# A minibinder against the small subunit of exodeoxyribonuclease 7

The target was the small subunit of exodeoxyribonuclease 7 from Bacteroidota, part of a bacterial enzyme that degrades single-stranded DNA. The site lay along its helices, on a strip of nonpolar side chains bordered by glutamates and lysines.

Target sequence: MTLKISYEEAFNELQSIVEEIENGEISVDALSEKVKRAAMLIKICKTKLSTTEEDVNKILKELENYTPDAEPAEE

Starting design, a minibinder of 80 residues: NNSMMSKKELTEKIREYYMKLAVKIIDESIKILEEEGDTEQAEVLKFIKELAKEASARMAIVIAAIAKAYLKNLKKELAQ

This is the structural model for those sequences.
């Protein structure tokens, strides 16, 4: 299993968790587990993003190829 | 001036709207959990609430969706 989870992978899992909870076939224990997992995924997303998500999104749109965390271009 | 709203300004308004929505829904869920004595789960929601306050616009939308779905399930269990 890949140790690196991309922002997009974590976000997709978060949306999957939303769908599981909304489907309503979830026990009390499973509900608690899913919320704890959501908290972890949200924390991971925060750690991977800078304080300015809009700037990151602009860069990603222009590049189409994701580069990890480093910005090689000058400002 | 009657400036056009930049994409950055629009993103910030969206972030604030969903952050506030998430916080309200999470606070209601916390009250329910504390009334039921489930302090461990209440602490998880308090942690998510703090994350919501610093979330990006995309994440705030997701957190609000999770919070809404979670509260709906809590209320269903109370109505049994």
């Amino acid at each position: 299993m890949t140790l690196k989870i991309s922002y997009e992978e974590a976000f997709n899992e978060l949306q999957s968790i939303v769908e599981e909870i909304e489907n309503g076939e979830i026990s009390v224990d499973a509900l608690s587990e899913k919320v704890k997992r959501a908290a972890m995924l949200i924390k991971i997303c925060k750690t991977k993003l800078s304080t300015t998500e809009e700037d990151v999104n602009k860069i990603l749109k222009e590049l189409e190829n994701y580069t990890p965390d480093a910005e090689p271009a000058e400002e | 001036n009657n400036s056009m709203m930049s994409k950055k300004e629009l993103t910030e308004k969206i972030r604030e709207y969903y952050m506030k929505l998430a916080v309200k829904i999470i606070d209601e869920s916390i009250k329910i959990l504390e009334e039921e004595g489930d302090t461990e789960q209440a602490e998880v929601l308090k942690f998510i609430k703090e994350l919501a306050k610093e979330a990006s616009a995309r994440m705030a939308i997701v957190i609000a969706a999770i919070a809404k779905a979670y509260l709906k399930n809590l209320k269903k269990e109370l109505a049994q």

All structures and binding effects described here were predicted by computation, and none was measured in the laboratory.

The binder's second helix ran along the target from Ser32 to Lys46. Its third helix covered target residues Phe11, Leu14, Val18 and Ile21, and also reached Val28, Leu31, Val35, Ile42 and Cys45. Each variant was made from, and compared with, the current lead, meaning the best design up to that point.

## The two contact helices

Introduced into the starting design, K76R produced no net change in predicted binding. The binder's Lys76, near the end of the third helix, had no steady contact with the target, and arginine only grazed the target's Gly24. Exchanging one long, positive side chain for another at the edge of the site apparently mattered little, and the change was not kept.

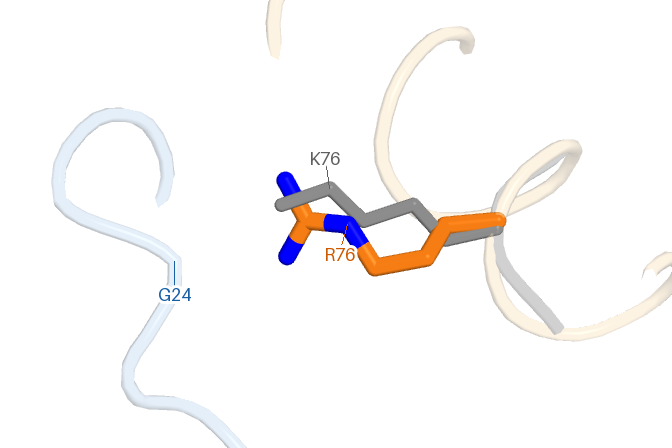
K76R beside target Gly24, with the old side chain in gray, the new one in orange and the target in blue. Each close-up shows one of several predicted models, with close polar atoms joined by dashes; the discussion ignores those that don't recur across predictions.

Introducing I63L and A65I together was predicted to lower binding. In the current lead, these third-helix residues met different parts of the target: Ile63 rested on Ile42, and Ala65 on Val18. The variant could not be placed reliably on the target, so its contacts were unknown. Leucine moved a branch point and isoleucine added bulk, and either could have disturbed the fit. Both were dropped.

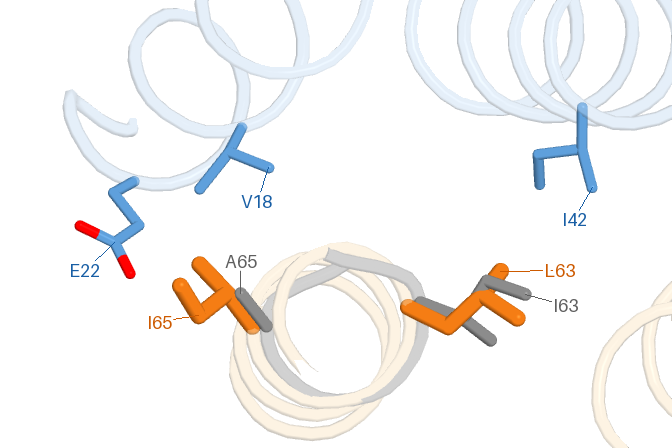
I63L and A65I, with target residues Val18, Glu22 and Ile42.

Versus the current lead, the L45V variant was predicted to be the weaker binder. Leu45, on the binder's second helix, only brushed the target's Val35, and the valine variant gave no dependable model of the complex. So light a contact did not explain the loss. Valine is shorter and less favorable in a helix than leucine, so the cost may have fallen on the binder's own fold. Leu45 stayed.

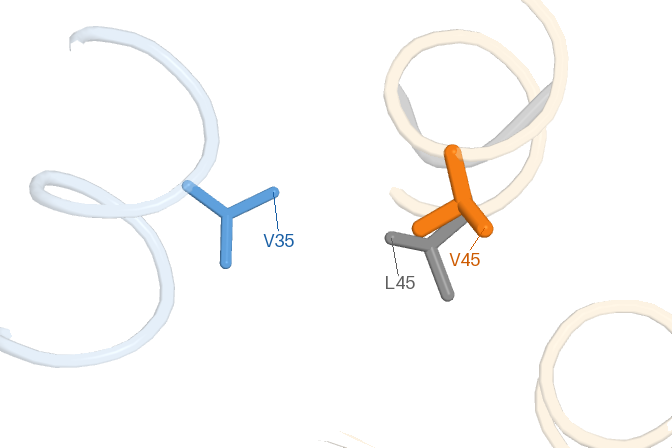
L45V near target Val35.

The I48W variant was predicted to bind less avidly than the current lead. Ile48 sat on the binder's second helix against the target's Ala39, whereas the position of the tryptophan was uncertain. Alanine lets a neighboring helix approach closely, and a rigid indole ring may have been too large for that spacing. Isoleucine was retained.

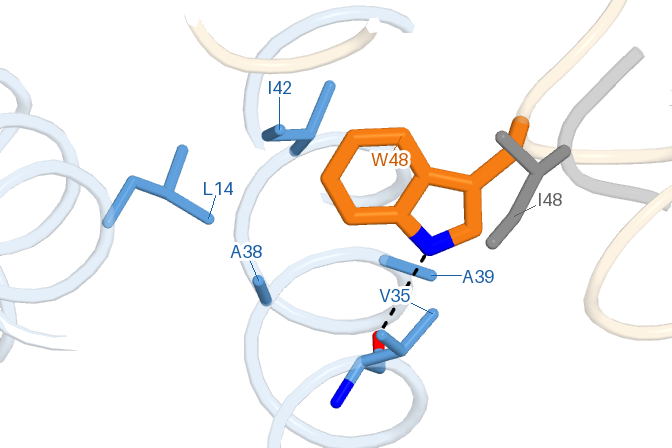
I48W among target residues Leu14, Val35, Ala38, Ala39 and Ile42.

## The borders of the nonpolar strip

Made in the current lead, E54I and E77K produced a loss in predicted binding. The binder's Glu54, on the second helix, had formed a salt bridge with the target's Lys46, while Glu77, on the third, lay against the target's Val28. No trustworthy bound structure emerged for the variant. Losing the charge pair was a plausible cause, but it could not be separated from the charge reversal at position 77, and neither change was kept.

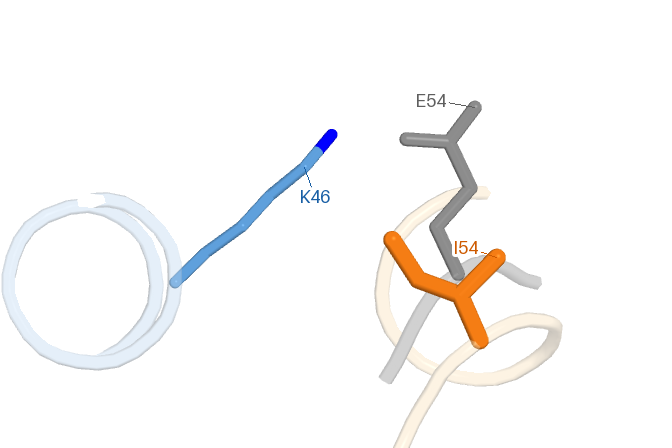
E54I beside target Lys46.

Introducing A65Y was expected to weaken binding. It replaced the methyl group that touched the target's Val18 with a large aromatic ring, whose contacts could not be established. The ring may have been hard to accommodate between the binder's third helix and the target, and the lead kept its alanine.

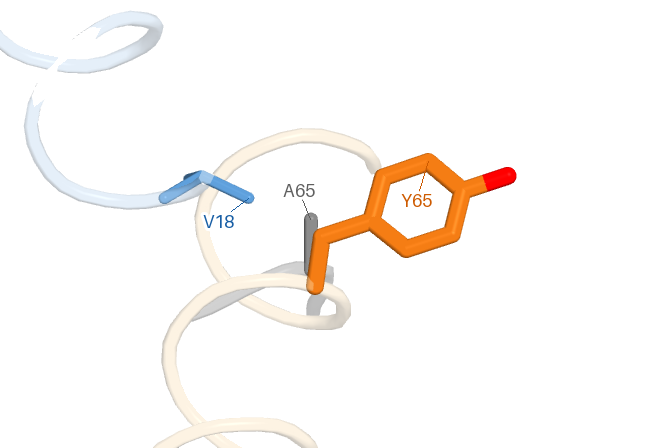
A65Y beside target Val18.

Compared with the current lead, the variant carrying R58F and Y70V was computed to be the poorer binder. On the third helix, Arg58 had lain against the target's Phe11, and Tyr70 had spanned the target's Leu31 and Val35. The new arrangement was unresolved. Valine would be unlikely to cover as much surface as a tyrosine ring, but the loss of arginine's charge and flexibility could also have contributed. The pair was set aside.

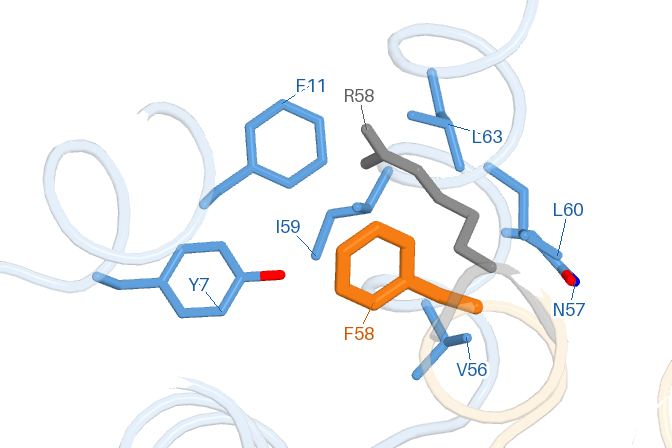
R58F with nearby target residues, including Tyr7, Phe11, Val56 and Leu60.

The A65V variant was expected to hold the target less tightly than the current lead. The binder's Ala65 had touched the target's Val18, but with valine there was no convincing placement of the complex. Valine branches next to the backbone, as did the isoleucine tried earlier, and such a shape may have crowded the contact or strained the helix. Extra nonpolar surface was not enough here, and the change was discarded.

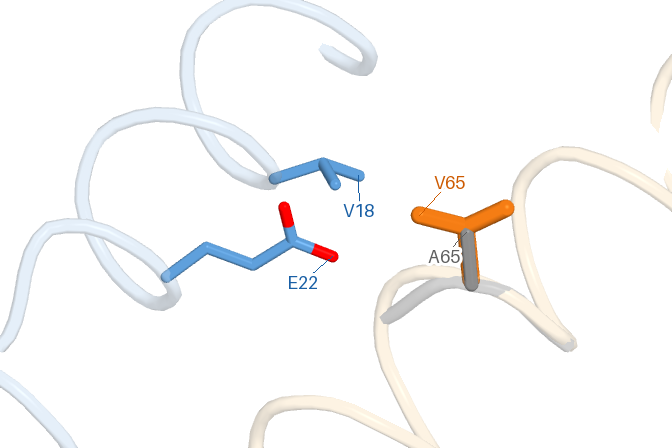
A65V with target residues Val18 and Glu22.

## The connecting loop and the surrounding helices

Placed in the current lead, S56N produced no net change in computed binding. Ser56, in the loop between the binder's second and third helices, had skimmed the target's Tyr7 and Leu49. Asparagine settled more fully against Leu49, and the binder's Asn73 gained a contact with the target's Ile21. These additions brought no evident benefit, perhaps because a polar amide gains little from a nonpolar neighbor. Serine stayed.

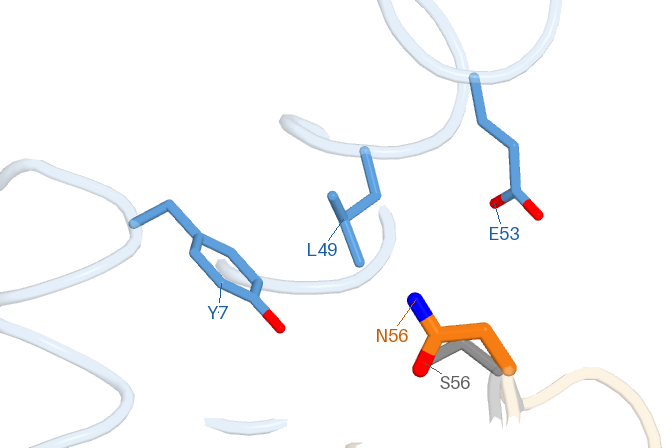
S56N with target residues Tyr7, Leu49 and Glu53.

Introducing T11R and I66M was predicted to leave binding about as it was. The binder's Thr11, on the first helix, made no lasting contact with the target, while Ile66, on the third, rested on the target's Val18. The variant's bound structure was uncertain, so contacts could not account for the result. Flexible, nonpolar methionine may have stood in for isoleucine, or the two changes may have offset each other. Neither was carried forward.

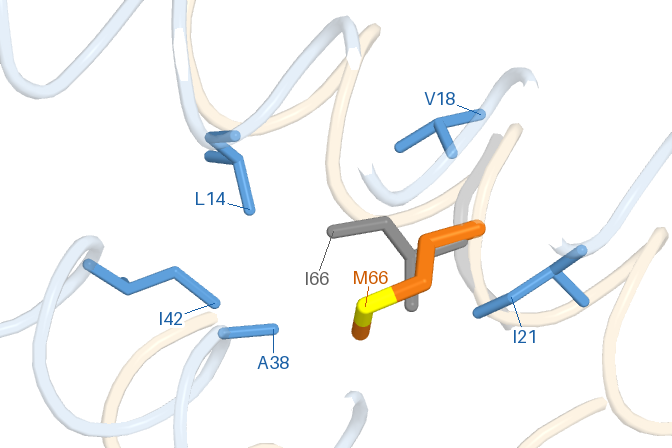
I66M among target residues Leu14, Val18, Ile21, Ala38 and Ile42.

Versus the current lead, the Q41M variant was predicted to be the stronger binder. Gln41, on the binder's second helix, had made a hydrogen bond to the target's Ser32. Methionine gave up that bond and lay across the target's Ser32, Val35 and Lys36, and the binder's neighboring Glu40 came into contact with Lys36 as well. A hydrogen bond near solvent competes with water, so covering valine and the hydrocarbon stem of lysine may have been worth more. This variant became the current lead.

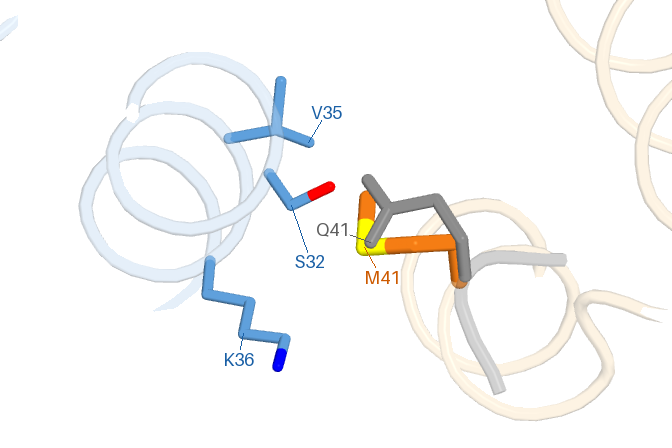
Q41M with target residues Ser32, Val35 and Lys36.

The Y17F variant was expected to bind less avidly than the new lead. Tyr17, on the binder's first helix, had no persistent target contact, and the variant could not be positioned with confidence, so the interface offered no explanation. The missing hydroxyl group might have supported the binder's own structure. Tyrosine was retained.

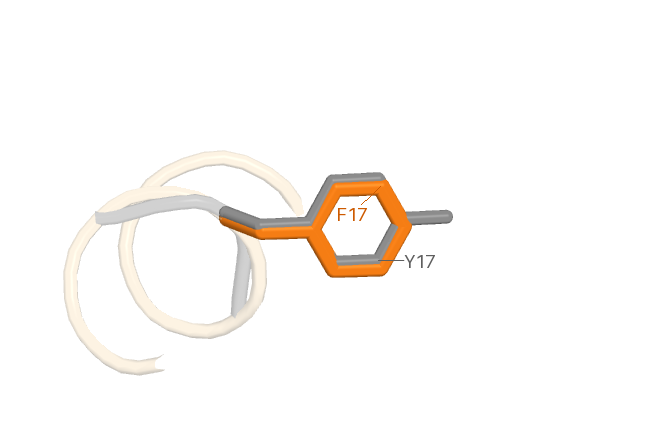
Y17F on the binder, with no target residue close enough to be drawn.

## Along the target helix from Val28 to Lys46

Introduced into the current lead, F47E and N73F produced no overall shift in predicted binding. On the second helix, Phe47 had covered the target's Ala39 and Lys43. Glutamate lost the first contact but kept the second and added a salt bridge to that lysine. On the third helix, Asn73 had touched the target's Leu31 and hydrogen-bonded to the backbone of its Ile21. Phenylalanine gave up the bond and lay against the target's Val28 and Leu31. Each position thus traded one kind of interaction for another, but whether each trade was neutral or the two cancelled was unknown. The lead was unchanged.

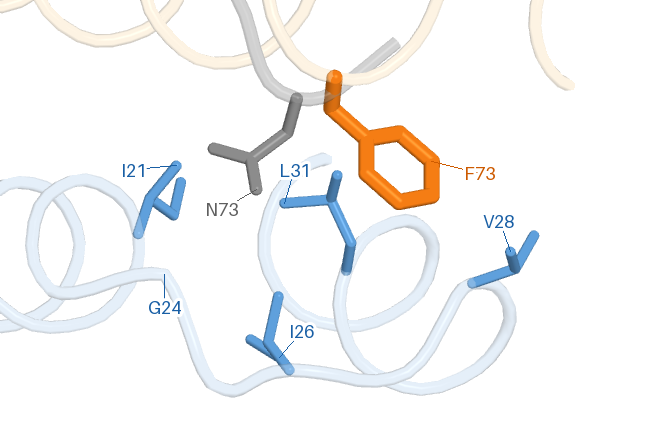
N73F with target residues Ile21, Gly24, Ile26, Val28 and Leu31.

Introducing M41F was predicted to lower binding. The binder's Met41 had fitted along the target's Ser32, Val35 and Lys36, while no reliable contacts could be assigned to phenylalanine. Since methionine had now outranked both a polar amide and an aromatic ring, the position seemed to suit a side chain that was nonpolar and also slender enough to follow the surface. Met41 stayed.

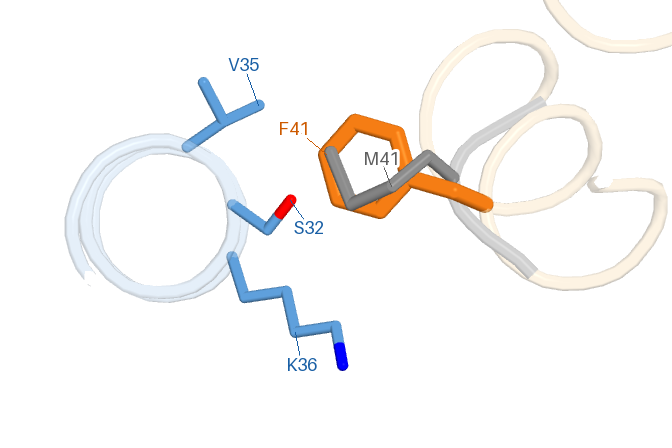
M41F with target residues Ser32, Val35 and Lys36.

## The surface around target Leu14 and Val18

Versus the current lead, the I66L variant was computed to be the stronger binder by a wide margin. Ile66, on the binder's third helix, had contacted the target's Val18. Leucine kept that contact and also reached Ala38 on the neighboring target helix, although the binder's Ala65 eased away from Val18. Leucine has the same atoms as isoleucine but branches farther from the backbone, which probably let it bridge the two target helices while favoring the binder's own helix. Methionine had brought no gain here when paired with T11R, hinting that shape mattered as well as reach. I66L joined Q41M in the lead.

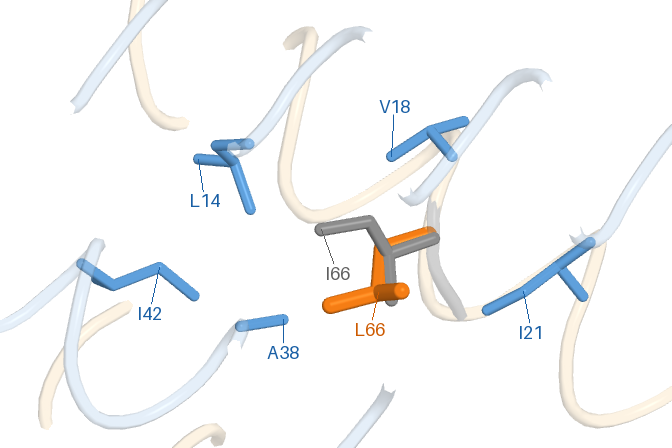
I66L among target residues Leu14, Val18, Ile21, Ala38 and Ile42.

The V62F variant was predicted to bind far less avidly than the current lead. The binder's Val62, one turn from Leu66, sat against the target's Phe11 and Leu14. Phenylalanine touched both and reached the target's Gln15 too, so the contacts alone did not explain the large loss. The ring may have been forced into a space suited to valine, straining the packing around it. Touching more of a target need not mean fitting it better, and Val62 was kept.

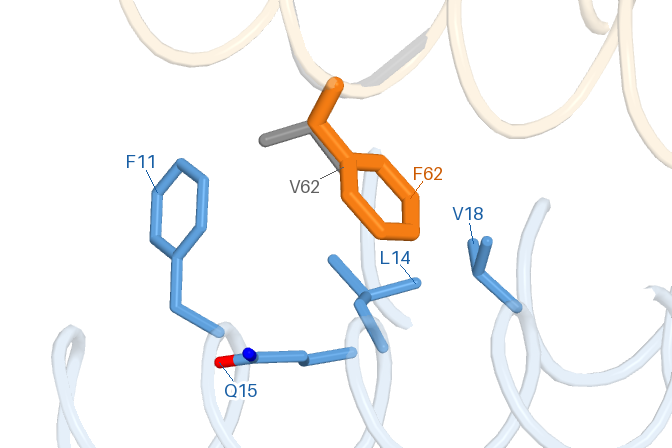
V62F with target residues Phe11, Leu14, Gln15 and Val18.

Added to the current lead, A65R and E77I produced a gain in predicted binding. On the third helix, Ala65 by now only grazed the target's Val18 and Glu22, whereas arginine laid its stem on Val18 and formed a salt bridge with Glu22. Unlike the valine, isoleucine and tyrosine tried in the starting design, arginine is narrow near the backbone and charged at its tip, which may have suited this border. Ile77 contacted the target's Val28 as glutamate had, but offered it a nonpolar partner. Neither change was tested alone, so the credit could not be divided, and both were carried forward.

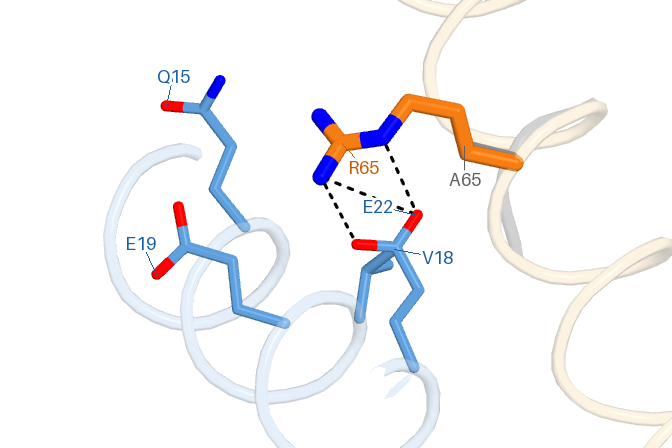
A65R with target residues Gln15, Val18, Glu19 and Glu22.

## The interface as a whole

The best design combined Q41M, A65R, I66L and E77I, and was predicted to bind far better than the starting design.

Final sequence: NNSMMSKKELTEKIREYYMKLAVKIIDESIKILEEEGDTEMAEVLKFIKELAKEASARMAIVIARLAKAYLKNLKKILAQ

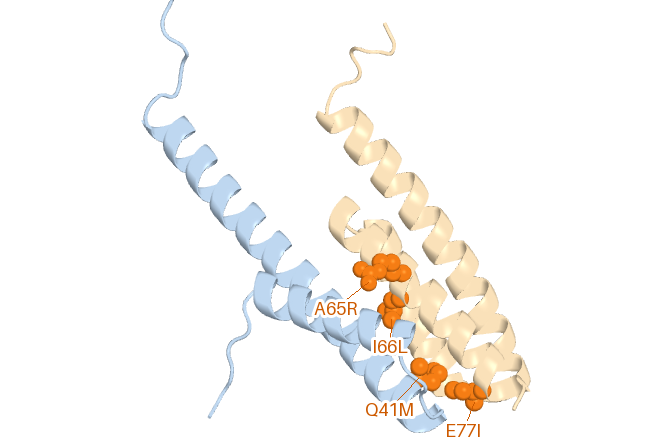
The final complex, with the target in pale blue, the binder in pale orange and the side chains that differ from the start as orange spheres.

The predictions favored a closely fitted nonpolar core carried by two binder helices. The clearest evidence was for leucine at position 66, spanning the target's Val18 and Ala38, and flexible methionine at 41, lying along its Ser32, Val35 and Lys36. Compact aliphatic side chains suited binder positions 48 and 62. The binder's Leu51, Met59, Ile63 and Tyr70 extended this core, although none was varied alone.

At the border, the favored design matched the target's charges. Binder Glu40 and Glu54 paired with target Lys36 and Lys46, and binder Arg58 and Arg65 with target Glu8 and Glu22, while binder Ile77 met the nonpolar Val28. The separate worth of these contacts was not established.

The predictions argued against aromatic rings at binder positions 41, 48, 65 and especially 62, against valine at 65, and against trimming Leu45 or Tyr17, even though those two had little or no contact with the target. Overall, they favored side chains shaped to the nonpolar strip, with flexible, complementary charges along its edges.